Q: The target is the starvation-inducible DNA-binding protein of an unclassified Rhizobium: MEEVWPEPKRITSGKKSTRLKVVETRNVAAALTGLIADFFALYLKTKNFRWHVSGSHFREYHLLLDEQSAQILAAVEPMAARVRKLGATTLRSVGHVARLQRLLDNDQHYLEPRQMIAELLDDNRQIVDLLREAYELCNDNGDFVSLNLISDFTDDAEGRAWVLLSITQDENDE

The starting nanobody, numbered sequentially along its chain, is: DVQLQASGGGSVQAGGSLRLSCVASQNVSSFRFVGWYRQVPGSQRERVALIVQRYIFYAGSVEGRFTISRDNAKNSIYLQMNNLKPEDSAVYYCRARLRRSYWGQGTQVTVSS

This is the structural model for those sequences.
Amino acid sequence: MEEVWPEPKRITSGKKSTRLKVVETRNVAAALTGLIADFFALYLKTKNFRWHVSGSHFREYHLLLDEQSAQILAAVEPMAARVRKLGATTLRSVGHVARLQRLLDNDQHYLEPRQMIAELLDDNRQIVDLLREAYELCNDNGDFVSLNLISDFTDDAEGRAWVLLSITQDENDE
Amino acid sequence: DVQLQASGGGSVQAGGSLRLSCVASQNVSSFRFVGWYRQVPGSQRERVALIVQRYIFYAGSVEGRFTISRDNAKNSIYLQMNNLKPEDSAVYYCRARLRRSYWGQGTQVTVSS
């Protein structure tokens, strides 16, 4: 009855006050997992609108929505990999996404292209707010690697919102 | 402040072509938001063509006939209008958005049947 199988654990610098504790690592990993769920939800909604936008202008919207959905999906792997590097597990199923996502689904049968763009604008703004909350958590826990990822994804989301806003604006709305 | 000078309007018969130009007064290294709009007296101004970053949008009534472009080195925005129809008659305005929106003074396009 001998425990001889411990994997070598690298103790991060800062025992007591200079290394990440198990609780702080779990808090960051949970925040990233929540963001992954929101990103999956936004990815699917963006694809939903891409599949259902119609009319003689559909080519422009298809390109826009394809590129935005690809950018959203591309953020998932770096966040999931980061959760694993923190020693935690992450999302396992579509049902898990549905339980964790904070963005709202839209199953309406018909939306005008302008309504689709306006909803995606609001969603991308919500994603920016959620990323900023996670940023503060990572900063408070000293996790600068996760903080750098979140900064990049925040810039991406603000860029997506800027394009969507620009499409919906008349000259009087600026 | 940026000033936009629009030109290239004129009279043309249906089926003809015109190229509108809009020149900015300052060096703008990148036109991230530029567009052409048109207005018939008594109507609201309508968007004809728009560039946002790399995405280009056209009104359905002009798709396939009009082409918006920009030349950052010349501080210029263009609208190539082909196969013109009497319905295209309007005053055409260019727009660039930087920190705020700037509008050209307009150029008249008249298409006769």

A: All structures and effects on binding here are computed predictions, not measurements.

Q: Does binding get worse or better with the binder edits F33Y/Q53E/Y55F?

A: Better, most likely, and this becomes the parent sequence. Binder position 33 in CDR1 still rests against target W162 and S166, and 53 in CDR2 against V163. Binder F55 keeps target L63, L64 and E67, but loses its V163 contact and, lacking a hydroxyl, the hydrogen bond to E67. These contacts don't explain the gain.

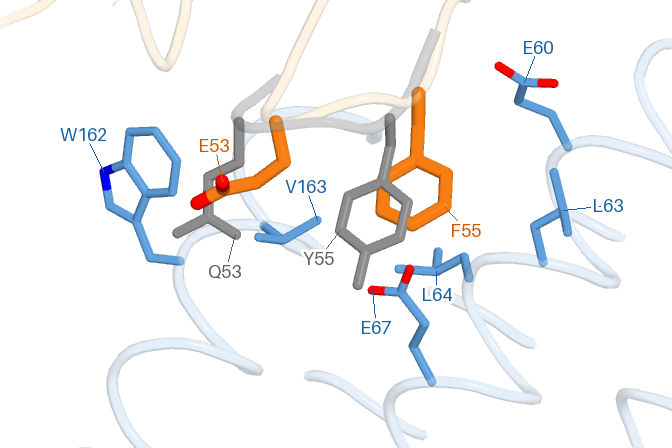
Y55F and Q53E near target L63, L64, E67 and V163, with old side chains gray, new ones orange and target residues blue. Dashes in these pictures mark polar contacts in a single prediction; the discussion ignores those that don't recur across predictions.

Q: Is binding stronger or weaker with E53P?

A: Much weaker, by prediction. Binder E53 lies against target V163, and with proline no reliable complex emerges. Proline's constrained backbone may distort CDR2.

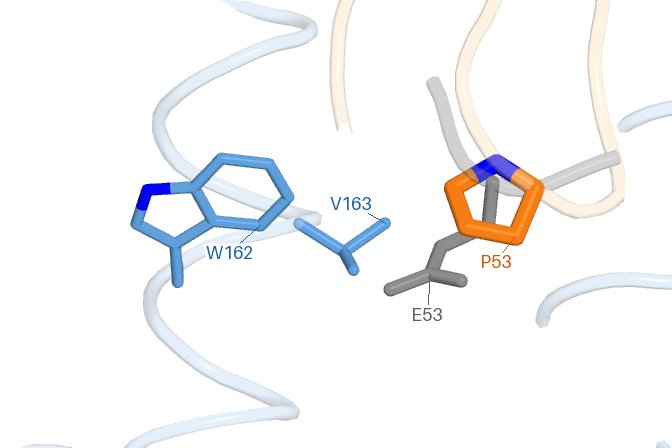
E53P laid onto the parent's pose, beside target W162 and V163.

Q: What's the likely effect of R95Y?

A: Likely a large loss in binding. Binder R95 in CDR3 hydrogen-bonds to the backbone of target E171, and the variant cannot be placed with confidence. A stiff ring probably cannot reproduce arginine's reach and charge.

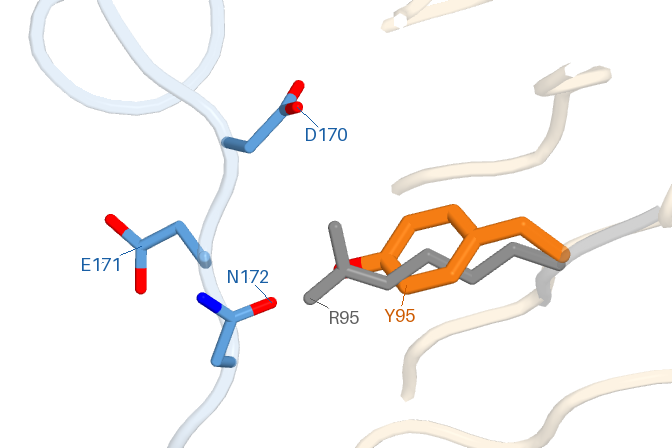
R95Y laid onto the parent's pose, near target D170, E171 and N172.

Q: Could R95V cost the binder some of its grip?

A: Yes, the predicted grip loosens sharply, leaving no dependable pose. Valine's side chain cannot hydrogen-bond to target E171. With both a large and a small replacement faring badly, arginine's chemistry seems to matter.

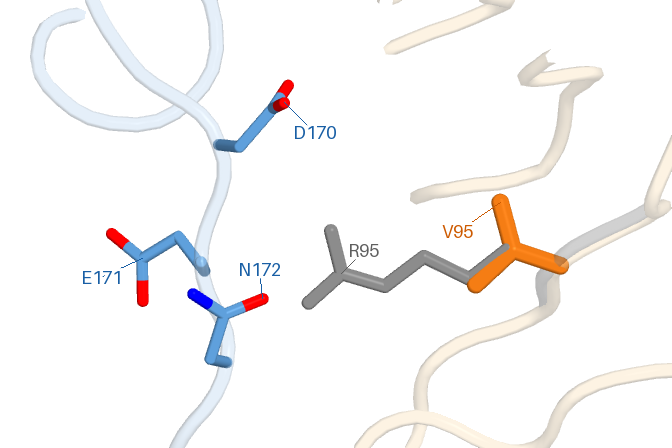
R95V laid onto the parent's pose, near target D170, E171 and N172.

Q: Does binding get worse or better with I56V/F57L/R97D?

A: Far worse, most likely. In the parent sequence, binder I56 makes a backbone hydrogen bond to target E60, binder F57 nestles among target H57, E60, Y61 and I167, and binder R97 touches target W162 and forms a salt bridge with E171. The variant has no convincing placement, and this round cannot apportion blame.

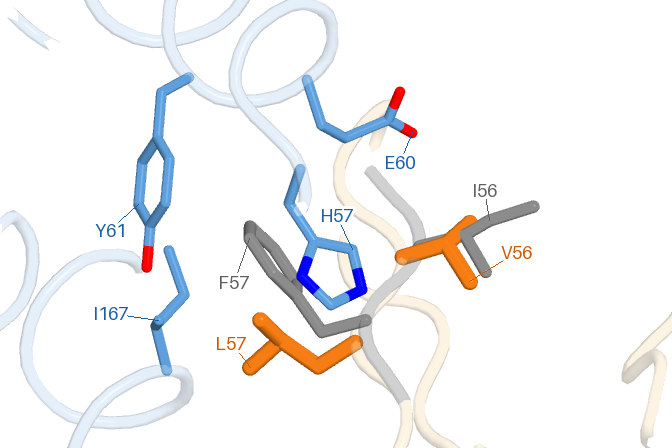
F57L and I56V laid onto the parent's pose, by target H57, E60, Y61 and I167.

Q: Which word fits binding with I56V/R97Y/R99L, stronger or weaker?

A: Weaker, by a wide predicted margin, with the pose uncertain. Binder R99 has no consistent target contact, while R97 pairs with target E171. Removing two positive charges near an acidic stretch may hurt, though I56V could contribute.

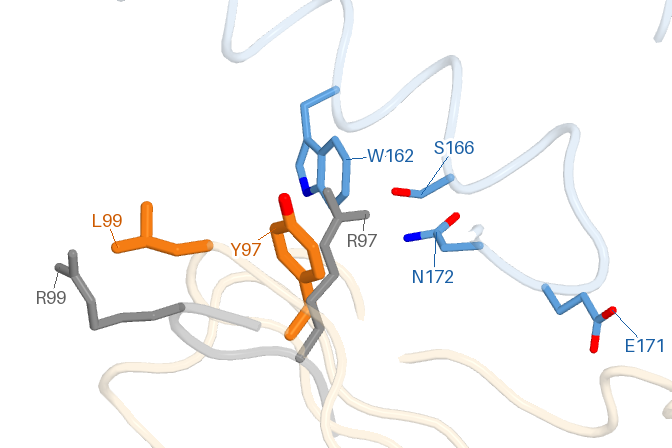
R97Y and R99L with target W162, S166, E171 and N172.

Q: What's the likely effect of L50W/V52I/R95F?

A: Likely a loss in binding, and the pose changes. Binder position 50 goes from grazing target S166 and I167 to grazing N106, Q108 and E119, while 52 trades W162, V163 and S166 for E119 and D122. Binder F95 makes no lasting contact. Losing R95 is a plausible cause, given the earlier rounds, but is not isolated here.

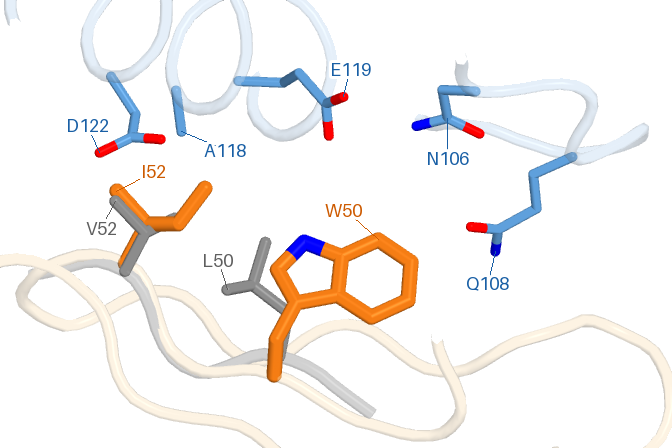
V52I and L50W near target N106, Q108, E119 and D122, with the old binder laid onto the new pose.

Q: Could R54T cost the binder some grip?

A: Yes, the modelled grip loosens greatly, and no trustworthy arrangement remains. Binder R54 in CDR2 forms a salt bridge with target E67, which short, neutral threonine presumably cannot replace.

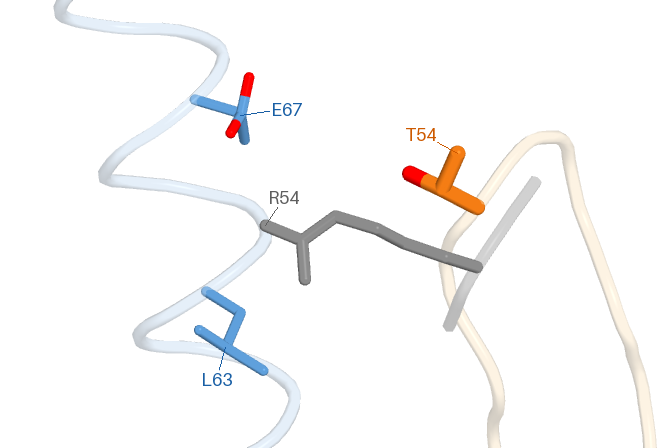
R54T beside target L63 and E67.

Q: Is binding worse or better with Y33F/R54E/R97H?

A: Much worse, most likely, with no clear pose. Binder position 33, against target W162 and S166, reverts to its starting residue. The other edits remove the arginines paired with target E67 and E171, and E54 may repel E67, but the effects cannot be separated.

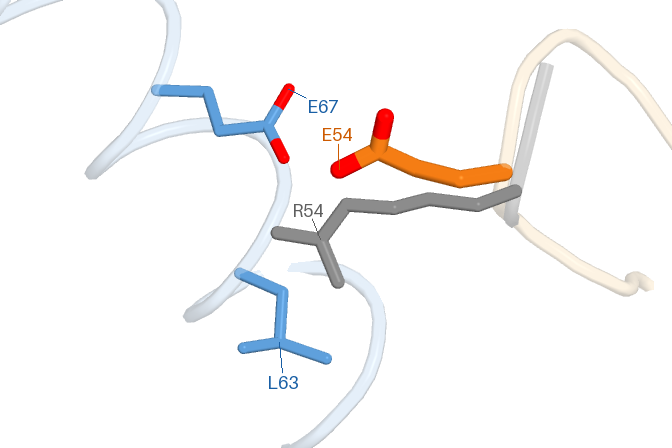
R54E laid onto the parent's pose, beside target L63 and E67.

Q: Stronger or weaker with R97E?

A: Far weaker is the prediction, and the complex is unresolved. The binder arginine that meets target W162 and E171 becomes an acid, which the target's acidic tail probably repels.

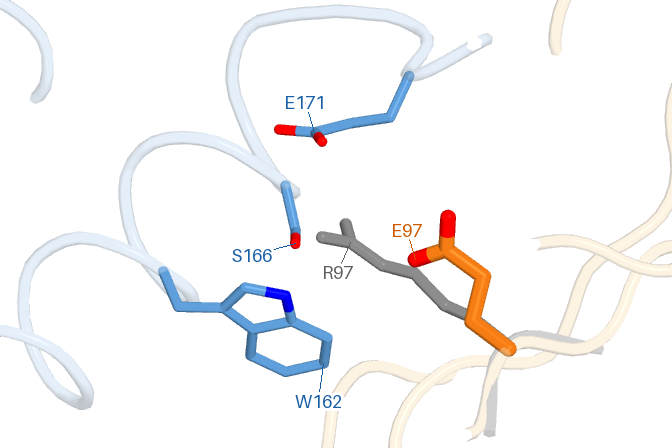
R97E laid onto the parent's pose, near target W162, S166 and E171.

Q: What's the likely effect of F57L alone?

A: Likely a large loss in binding, with no reliable placement. Leucine is hydrophobic too, but apparently cannot match the broad ring's fit against target H57, E60, Y61 and I167. This edit could by itself account for the I56V/F57L/R97D result.

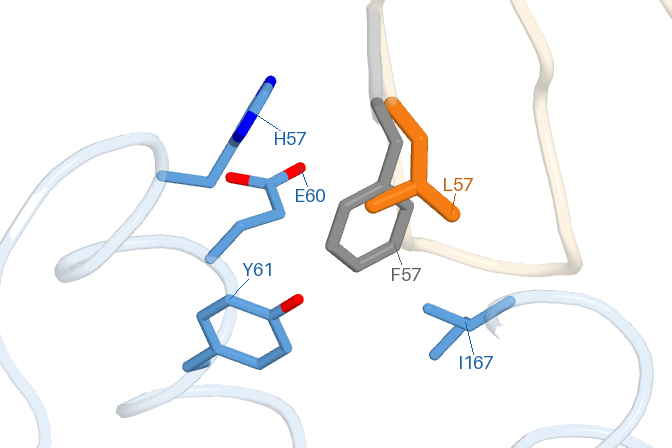
F57L laid onto the parent's pose, among target H57, E60, Y61 and I167.

Q: Could R32K/L50Y/R97Y loosen the grip?

A: Yes, it is expected to loosen greatly. Binder R32 and R97 both lean on target W162, R97 also pairs with E171, and binder L50 skims target S166 and I167. Without a credible pose for the variant, the contacts single out no edit.

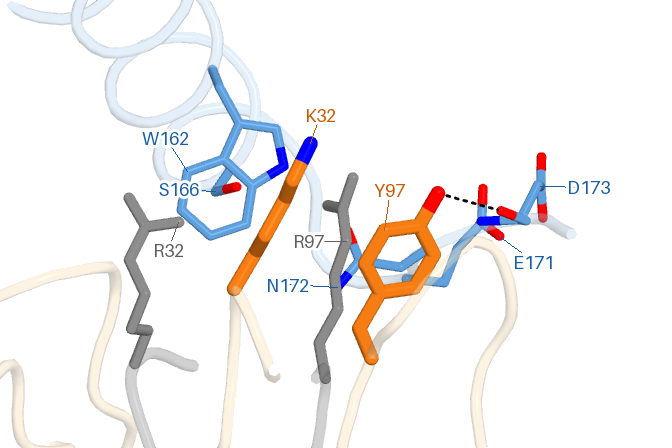
R97Y and R32K with target W162, S166, E171 and D173.

Q: Does binding get worse or better with R97K?

A: Better, most likely, so K97 joins the parent sequence. The salt bridge to target E171 disappears, and lysine only brushes W162, S166 and D173. Binder E53 also comes close to the like-charged target E67. The contacts don't explain the gain, though the series suggests that positive charge at 97 matters more than that particular bridge.

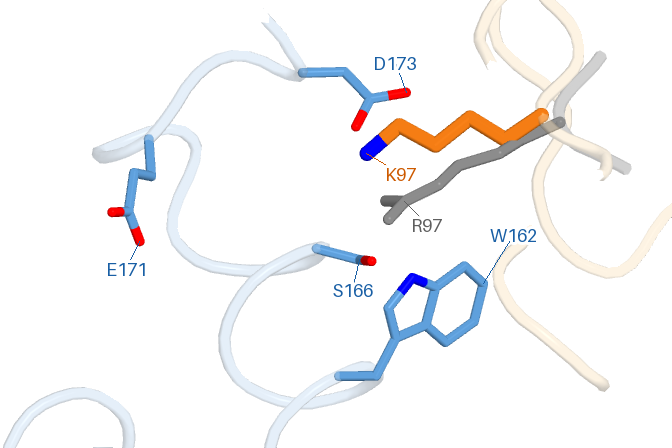
R97K near target W162, S166, E171 and D173.

Q: Is binding stronger or weaker with L50W alone?

A: Stronger, by prediction, and W50 is carried forward. Where leucine in CDR2 hardly reaches target S166 and I167, tryptophan hydrogen-bonds to the I167 backbone. Binder V52 gains contact with I167 and binder R95 a salt bridge to target D170, while binder Y33 loses S166. The larger ring, with its NH donor, may seat this region better.

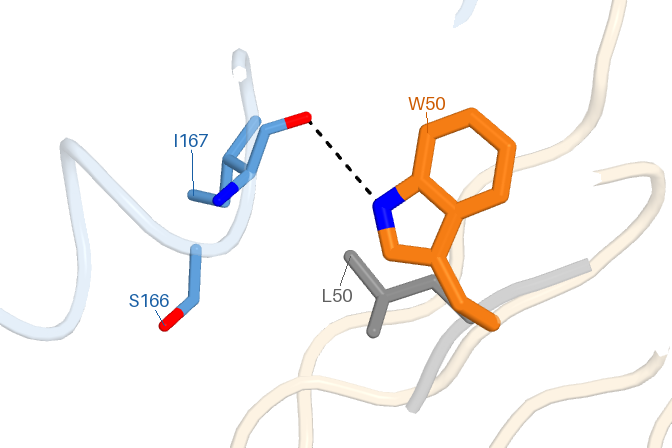
L50W beside target S166 and I167.

Q: What's the likely effect of V52M?

A: Likely a steep loss in binding, with no settled pose. Binder V52 fits among target W162, V163, S166 and I167, where the longer methionine probably lacks room.

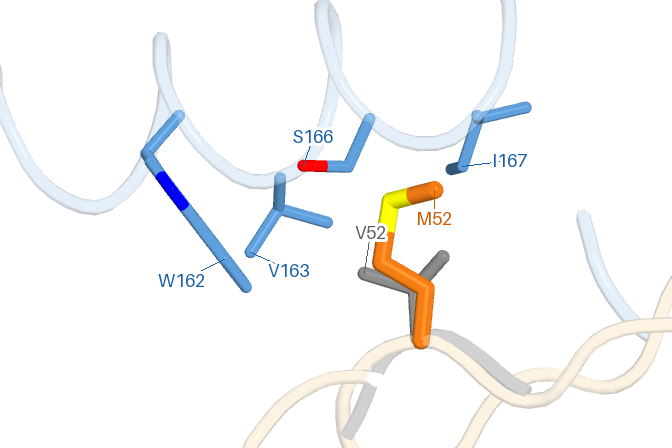
V52M laid onto the parent's pose, against target W162, V163, S166 and I167.

Q: Could Y33F/E53Q/I56K cost some grip?

A: Yes, the predicted grip loosens. Binder positions 33 and 53 keep target W162 and V163, the like-charge pairing with E67 goes, and binder F55 gains target E60. However, binder K56 only grazes target H57 and E60, without the backbone hydrogen bond I56 makes to E60. That loss may matter, but the edits aren't separated.

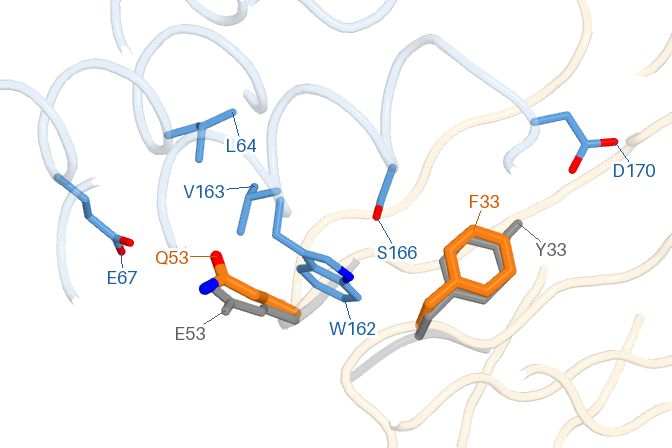
E53Q and Y33F near target E67, W162, V163 and S166.

Q: Does binding get worse or better with S101G?

A: Most likely neither, and the parent sequence stays. Binder S101 in CDR3 hydrogen-bonds to target D173 through backbone and side chain, whereas glycine just brushes E174. Those bonds near the chain's end seem to add little.

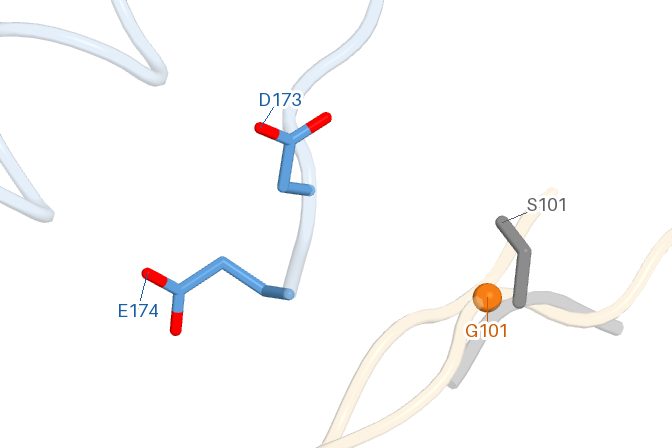
S101G beside target D173 and E174.

Q: Stronger or weaker with R32F/F55N/R100Q?

A: Much weaker, by prediction, with no dependable complex. Binder R32 rests on target W162, F55 covers target L63 and L64, and R100 scarcely meets target D173. Polar asparagine seems a poor partner for two leucines, though the other edits may share responsibility.

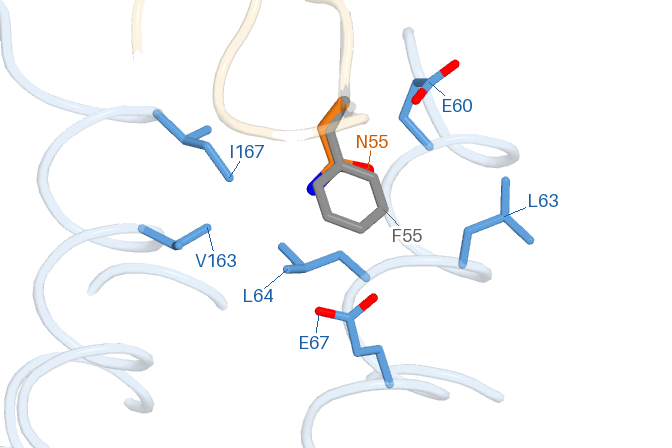
F55N laid onto the parent's pose, near target E60, L63, L64 and E67.

Q: Which design comes out best overall?

A: The one carrying F33Y/L50W/Q53E/Y55F/R97K, which has a confidently modelled interface and is predicted to bind far better than the start: DVQLQASGGGSVQAGGSLRLSCVASQNVSSFRYVGWYRQVPGSQRERVAWIVERFIFYAGSVEGRFTISRDNAKNSIYLQMNNLKPEDSAVYYCRAKLRRSYWGQGTQVTVSS

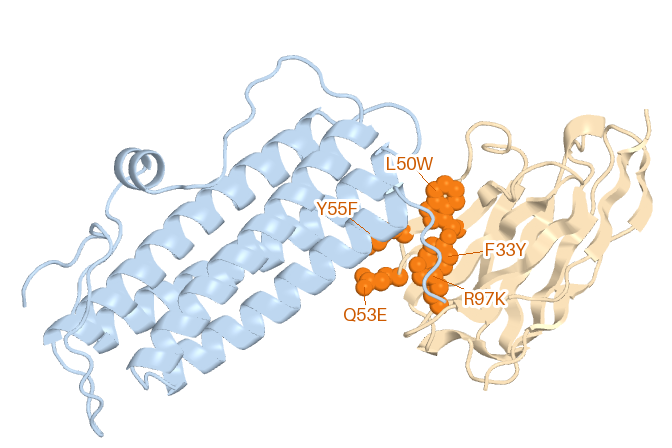
The whole final complex, with the target pale blue, the binder pale orange and side chains that differ from the start as orange spheres.

Q: What does this target want from a binder?

A: The predictions favor close packing on its helices, mostly by CDR2: an aromatic ring at binder 57 against target Y61 and I167, compact valine at 52, phenylalanine at 55 over target L63 and L64, and tryptophan at 50 reaching the I167 backbone. Binder R32 and Y33 cover target W162. The backbones of binder I56 and Y58 bond to target E60 and H57, while framework Y37 and R47 meet target D170.

They also favor positive charge facing the target's acids: arginine at binder 54 for E67, arginine at 95 for D170 and the E171 backbone, and lysine at 97. They disfavor replacing R54 or R95, an acid at 97, proline at 53, methionine at 52 and leucine at 57.